Nanobody edits against a PEP-CTERM sorting domain-containing protein

A site rich in glycine and alanine gives a binder few large side chains to grip, so the chemical problem is how to bury enough surface while satisfying the exposed backbone. Here such a site, formed mainly by strands and loops, belonged to a PEP-CTERM sorting domain-containing protein from Oxalobacteraceae. All structures and outcomes came from computed comparisons of modelled complexes, and nothing was measured.

Target sequence: MAVANVAAGFTSLSFTSGAFSTSYMDVYSGLNGTGTLLGSVQLGSNPYAFAATSVTFSGVAQSFVLRGGSGQAGIDDVQITTVPEPETYGMMLAGLALVGVAARRKQRA

Starting nanobody: EVQLVESGGGTVQPGGSLRLSCEVSGTFFRIDSMGWDRQAPGKQRELVATILSNGITVYADSVKGRFAISRDKDKNTVYLEMNNLKPEDTAVYYCDVFVRYRSRYWYFDSWGQGTQVTVSS

Folding the sequences together gives this model.
Amino acid sequence: MAVANVAAGFTSLSFTSGAFSTSYMDVYSGLNGTGTLLGSVQLGSNPYAFAATSVTFSGVAQSFVLRGGSGQAGIDDVQITTVPEPETYGMMLAGLALVGVAARRKQRA
Amino acid sequence: EVQLVESGGGTVQPGGSLRLSCEVSGTFFRIDSMGWDRQAPGKQRELVATILSNGITVYADSVKGRFAISRDKDKNTVYLEMNNLKPEDTAVYYCDVFVRYRSRYWYFDSWGQGTQVTVSS
Repeated sequence: MAVANVAAGFTSLSFTSGAFSTSYMDVYSGLNGTGTLLGSVQLGSNPYAFAATSVTFSGVAQSFVLRGGSGQAGIDDVQITTVPEPETYGMMLAGLALVGVAARRKQRA
Repeated sequence: EVQLVESGGGTVQPGGSLRLSCEVSGTFFRIDSMGWDRQAPGKQRELVATILSNGITVYADSVKGRFAISRDKDKNTVYLEMNNLKPEDTAVYYCDVFVRYRSRYWYFDSWGQGTQVTVSS
């Protein structure tokens, strides 16, 4: 599984996706895929033509988890809506890597 | 093509230790994360640990403080040091990798091979 944390929290998640095997994106209320599963979506089934994909959920989430089947799953164009903080913003990185201010509060540049 | 080869599984007594390794080879632009999942019989596959290219580590609560993930930058190899093993750690362990290739991100796992870890008295 590949995990992305957004410690400040987020309220929407969209991306494009295509997978060779049935794969999912799961959205959780806690960090590291913990807490309540708020929503889930199956990834697009065409790895050669990525489809617009979004996870429907209510409330504030702190992580999302790519749960791959046996094989390859691809994503691109990851977009989130973070919980607003005046001096804080999150960026999605490759690998669904940790993005967000809570884990990196040492730097404000 | 990305290929993953796990090793280091085995049978140990409770309290024992094992070190898993996974070597990643193939054509890709960069590795963004490497990690380990596990699946026990009749249970859902669960995240164990992930290490990001920036060195951040992520652990499941059930293994935090007992397991340590690390990466050898020179060999594209990820390790899982498992200490104070418990019967509930018995599972097939799978390595996975998340890579950037031609402007997209791709998740790969070992295609169901994995390495068996058994903790029994």

Numbering runs sequentially along each chain and follows no antibody scheme. All edits were to the nanobody, and each variant was made from and compared with the reference, the best design up to that point.

The first variant combined F98Y and Y107V in CDR3. F98 had rested against target A2 and I75. Y107 had contacted target M1, A2, L66 and G68, with hydrogen bonds to the backbones of M1 and A73. Computed binding went down sharply, and no reliable pose emerged. Valine probably could not span the tyrosine's contacts, though the new hydroxyl at 98 may also have fitted poorly.

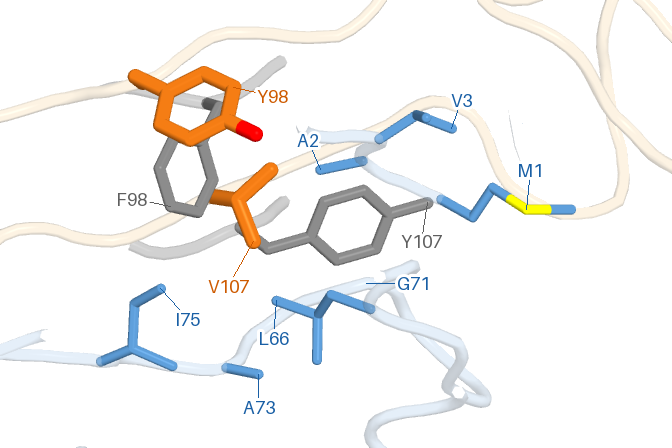
Y107V and F98Y near target M1, A2, L66, A73 and I75, with old side chains gray, new ones orange and target residues blue. Throughout, dashed lines are the polar contacts of just the one model drawn; the text counts only contacts that most of the models share.

R104L and W106Y changed two other CDR3 residues. R104 had lain against target F50 and D76, forming a salt bridge with the latter, while W106 had covered target P47, F50, A73 and G74. The variant ranked far lower and could not be placed with confidence. Either the lost charge or the smaller ring could have been responsible.

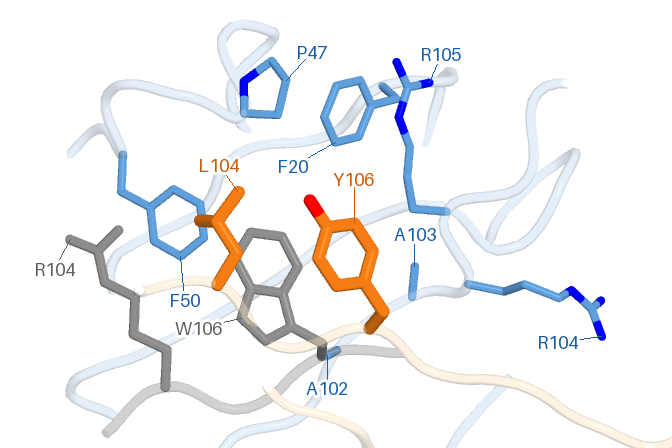
W106Y and R104L, shown with target F20, P47 and F50.

N54E altered a CDR2 residue with no consistent target contact, and W106Q replaced the indole lying over target P47 and F50. The pair was expected to reduce affinity greatly. E54 still found no partner, Q106 only grazed target Q72, A73 and G74, the pose shifted, and nanobody Y107 left target G68. A flexible amide seemed a poor substitute for a broad ring on this nonpolar patch, although the edits were not separated.

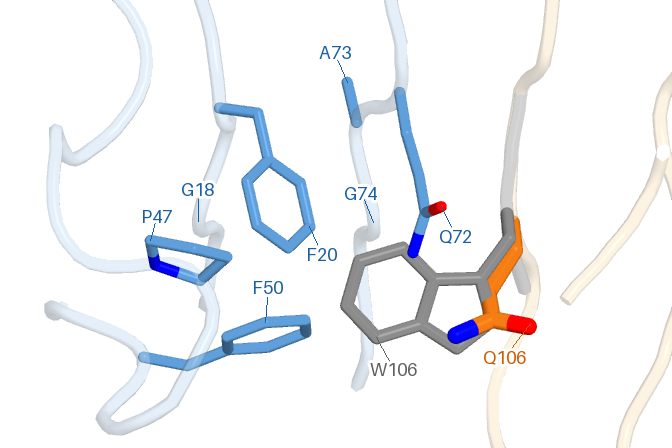
W106Q among target F20, P47, F50, Q72, A73 and G74.

L52I and I56L swapped isomers in CDR2, where L52 had just brushed target A97 and I56 had no lasting contact. Computed binding was essentially unchanged, and the starting design remained the reference. I52 settled against target A94 and G95, while L56 stayed unengaged. The added contact apparently offered little.

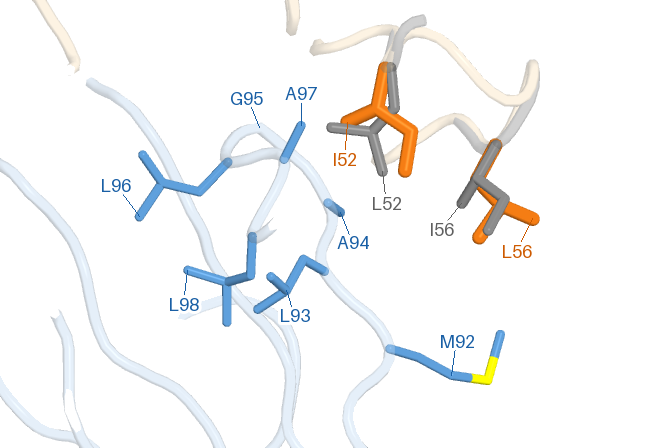
L52I and I56L beside target A94, G95 and A97.

V58T came with R104T. V58, in CDR2, had touched target N32, and R104 had met target F50 and D76. This variant ranked far lower. T58 only skimmed target N5, N32 and A94. T104 kept F50 and hydrogen-bonded to D76, and nanobody L52 gained target A94. Looser packing at 58 and the shorter, neutral residue at 104 were both plausible costs.

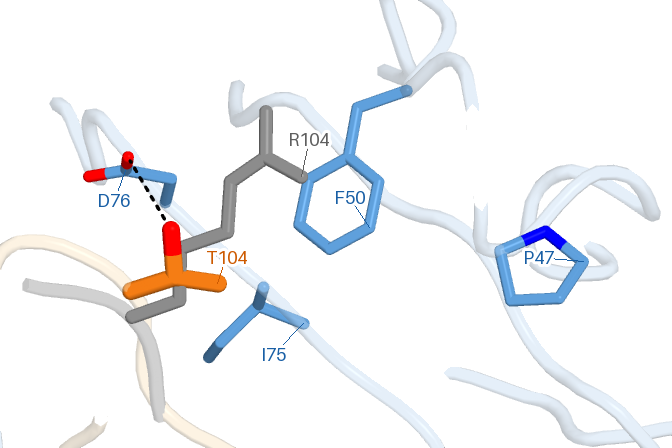
R104T with target P47, F50, I75 and D76.

Next came D96G and R104K. D96, at the base of CDR3, had hydrogen-bonded to the backbone of target M1, and R104 had paired with target D76. Computed binding fell steeply, with no dependable pose. Keeping a positive charge at 104 was not enough in this pair, perhaps because glycine removed a hydrogen bond and loosened the loop.

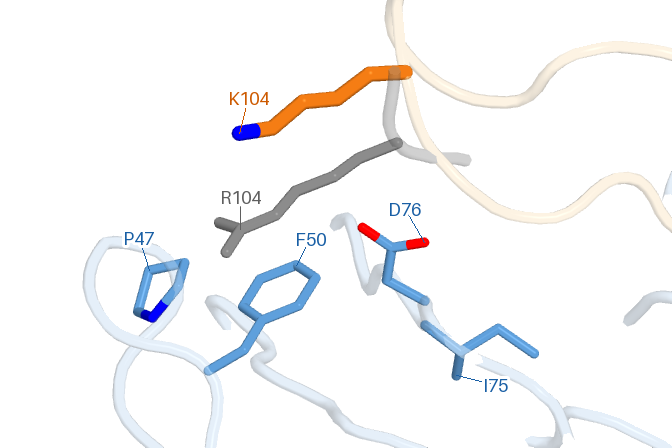
R104K near target F50 and D76.

V58I and F108T edited the valine touching target N32 and a CDR3 phenylalanine lying on target Q72. Together they were expected to enhance affinity, and both were carried into a new reference. I58 kept N32 and also reached target V3, while T108 still contacted Q72. The extra carbon at 58 may have filled a gap, and a small polar residue may have suited the glutamine, but neither edit was tested alone.

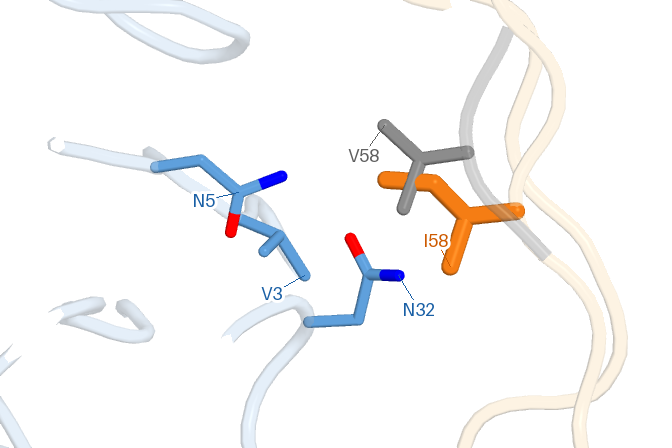
V58I with target V3, N5 and N32.

D96Y was paired with R104A. In the new reference, D96 bonded to the target M1 backbone, and R104 leaned on target F50 and D76 without a clear salt bridge. The variant ranked far lower. Y96 kept a hydrogen bond to M1 and packed against it, A104 retained only F50, and nanobody W106 gained target F20. Losing D76 may have outweighed these gains, or the aspartate's charge at 96 may have mattered.

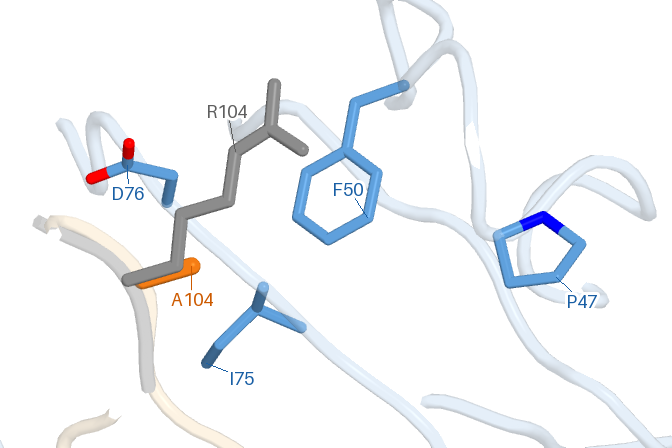
R104A alongside target F50 and D76.

I58V restored the valine in place of the isoleucine touching target V3 and N32, while R104Y replaced the arginine on target F50 and D76. Computed binding went down. V58 lost V3 and Y104 lost F50, although nanobody W106 gained target F20 and nanobody D109 bonded to the target G71 backbone. Either lost contact could have explained the decline.

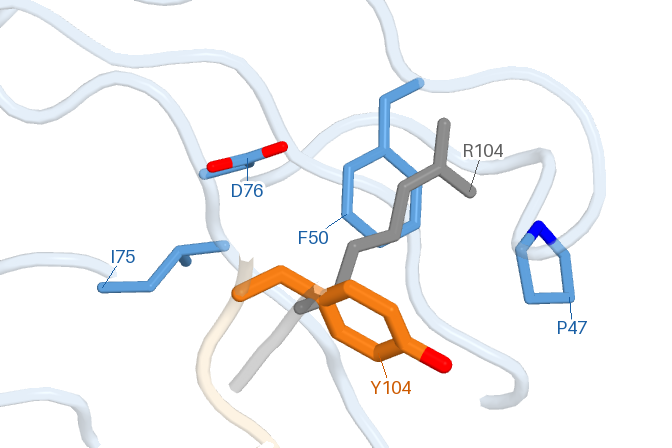
R104Y beside target P47, F50 and D76.

D32V changed a CDR1 residue at the fringe of target V99, and Y107D replaced the ring against target M1, L66 and G68. The edits were expected to reduce affinity severely, and the pose was uncertain. Putting a short, charged side chain on a largely nonpolar surface was the likelier cause.

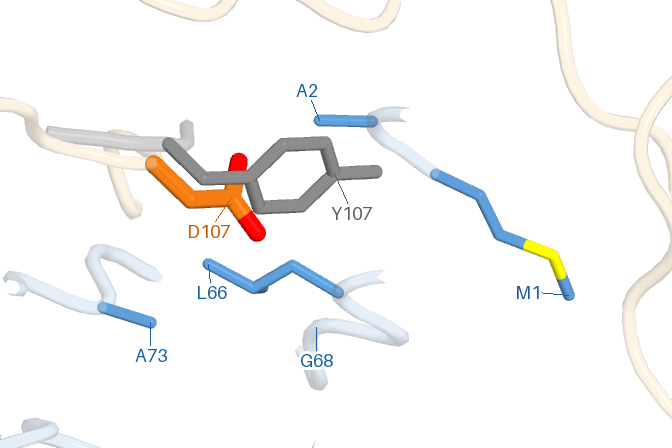
Y107D overlaid on the reference pose, with target M1, A2, L66, G68 and A73.

D32E and Y107G revisited those positions, beside target V99 and M1 respectively. This variant also ranked far lower and gave no trustworthy pose. Glycine could in principle keep the backbone bond to target A73, but it offered no side-chain packing and probably made the loop more flexible.

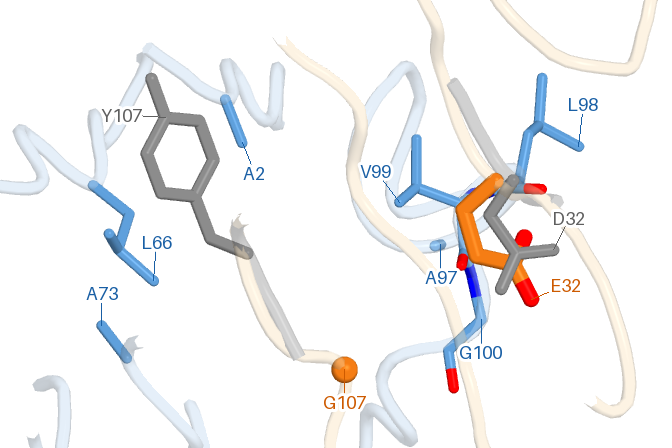
Y107G and D32E superimposed on the reference pose, with target A2, L66, A73 and V99.

S33W enlarged a CDR1 residue that had no regular target contact. It came with Y105H in CDR3, where the tyrosine had paired backbone to backbone with target I75, touched target G100 and bonded to its backbone. Computed binding dropped sharply, and the pose was unresolved. Tryptophan may have crowded the nanobody's own loops, or histidine may have supported the backbone pairing less well.

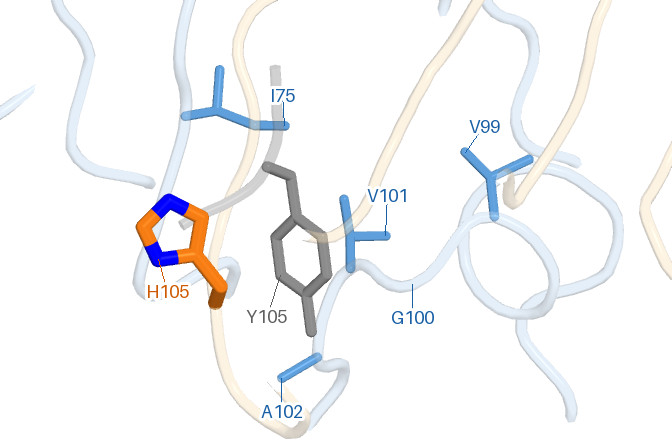
Y105H placed on the reference pose, near target I75, V99 and G100.

D32E returned with L52Y. D32 had grazed target V99, and L52 in this reference had rested on target G95. The variant ranked higher and became the reference, with both edits retained. E32 remained marginal at V99, whereas Y52 hydrogen-bonded to the backbone of target V3. That bond was a plausible source of the gain, though a contribution from E32 could not be excluded.

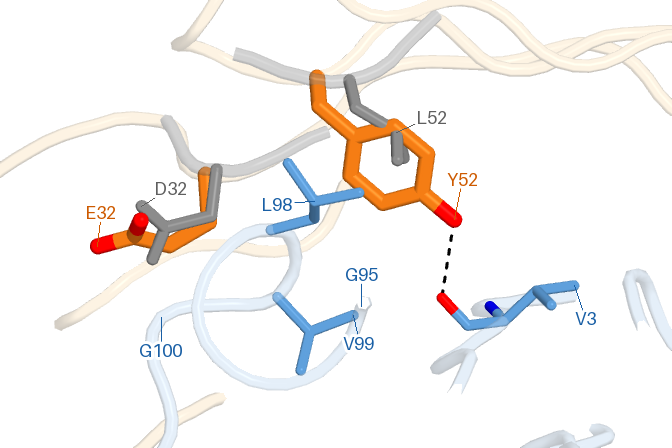
L52Y and D32E with target V3, G95 and V99.

I56S in CDR2 and Y101I in CDR3 altered residues that had no persistent target contact. Affinity was expected to stay about the same, so the reference was kept. Neither new residue engaged the target. Elsewhere, nanobody T108 lost a hydrogen bond to target Q72 and nanobody W111 left target S70, suggesting that these contacts mattered little.

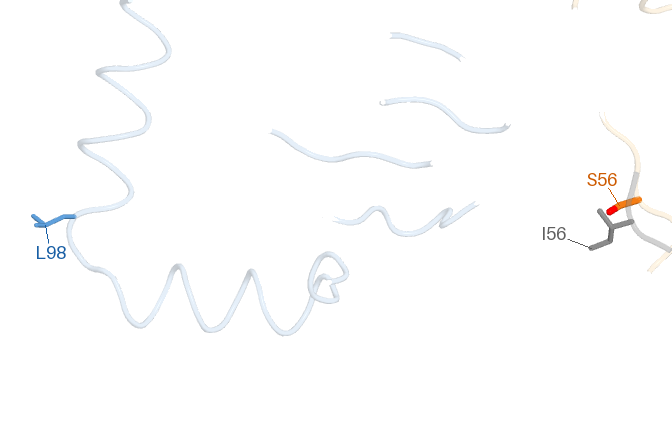
I56S shown with target L98.

Y105N and Y107P replaced the tyrosines whose backbones paired with target I75 and A73, the latter tyrosine also covering target M1, A2, L66 and G68. The variant ranked far lower, without a credible pose. Proline lacks a backbone NH and fits strands poorly, so it may have broken the pairing, on top of the loss of both rings.

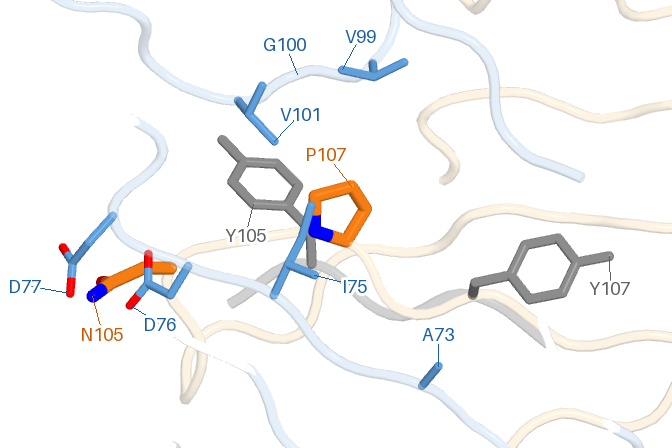
Y107P and Y105N laid over the reference pose, with target A73, I75 and G100.

Y52R and T108V changed the residues hydrogen-bonded to the target V3 backbone and to target Q72, respectively. Computed binding held roughly level, and neither edit was adopted. R52 kept the bond to V3, suggesting that another long donor could serve. V108 touched Q72 without bonding to it, while nanobody D109 gained contact with target S70 and hydrogen bonds to G71, possibly compensating.

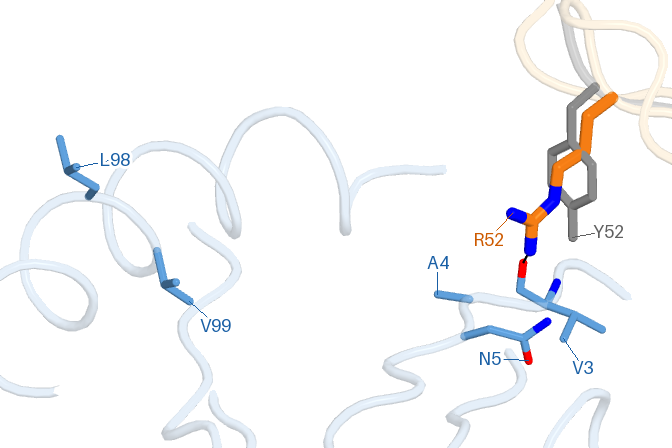
Y52R near target V3, A4 and N5.

F98Y was combined with W106T. F98 had contacted target A2 and I75, and W106 had spread across target F20, P47, F50, Q72, A73 and G74. A large reduction in affinity was expected, and no convincing pose was found. Threonine was probably too small to cover that patch, though F98Y may have shared the cost.

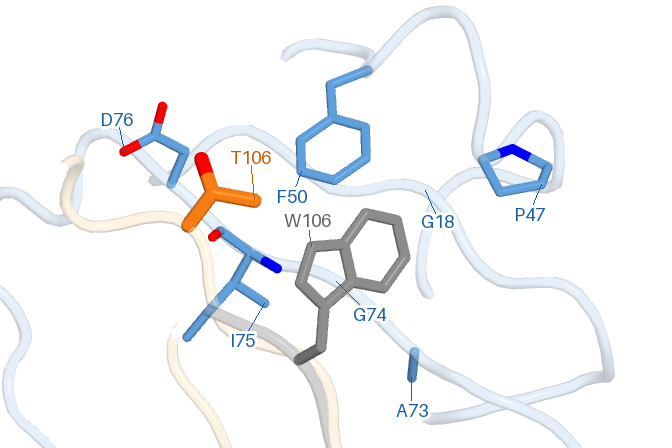
W106T set on the reference pose, with target P47, F50, A73 and G74.

The best design overall carried D32E, L52Y, V58I and F108T. It ranked far higher than the start, and its interface was predicted with confidence.

Final nanobody: EVQLVESGGGTVQPGGSLRLSCEVSGTFFRIESMGWDRQAPGKQRELVATIYSNGITIYADSVKGRFAISRDKDKNTVYLEMNNLKPEDTAVYYCDVFVRYRSRYWYTDSWGQGTQVTVSS

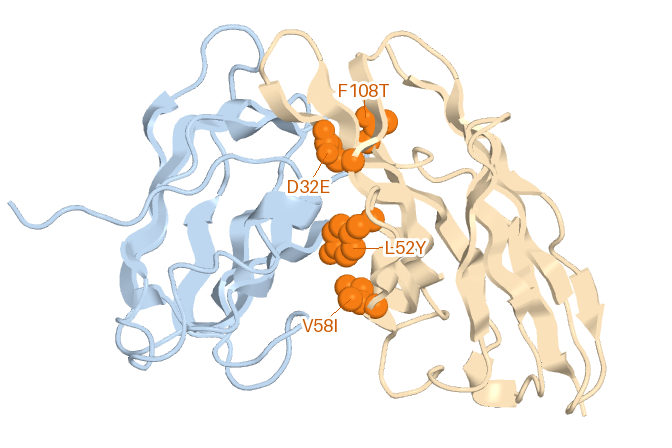
The whole final complex, with the target pale blue, the nanobody pale orange and side chains that differ from the start as orange spheres.

The predictions favored a CDR3 that paired its backbone, at Y105 and Y107, with target I75 and A73 and laid large aromatic side chains alongside. Nanobody W106 covered the patch around target P47 and F50, Y107 spanned target M1, A2 and L66, and F98 met target A2 and I75. Arginine at 104 reached both target F50 and D76, while nanobody D37 and D96 bonded to the target M1 backbone. Every variant that altered 96, 98 or 104 through 107 ranked lower, although edits always came in pairs and individual costs remained uncertain.

Around that core, the predictions favored isoleucine at 58 and a long hydrogen-bond donor at 52, both reaching target V3, and accepted threonine or valine at 108 beside target Q72. Positions 56 and 101 appeared tolerant. They argued against shrinking the central aromatics, replacing the arginine at 104, or putting charge, glycine or proline at 107.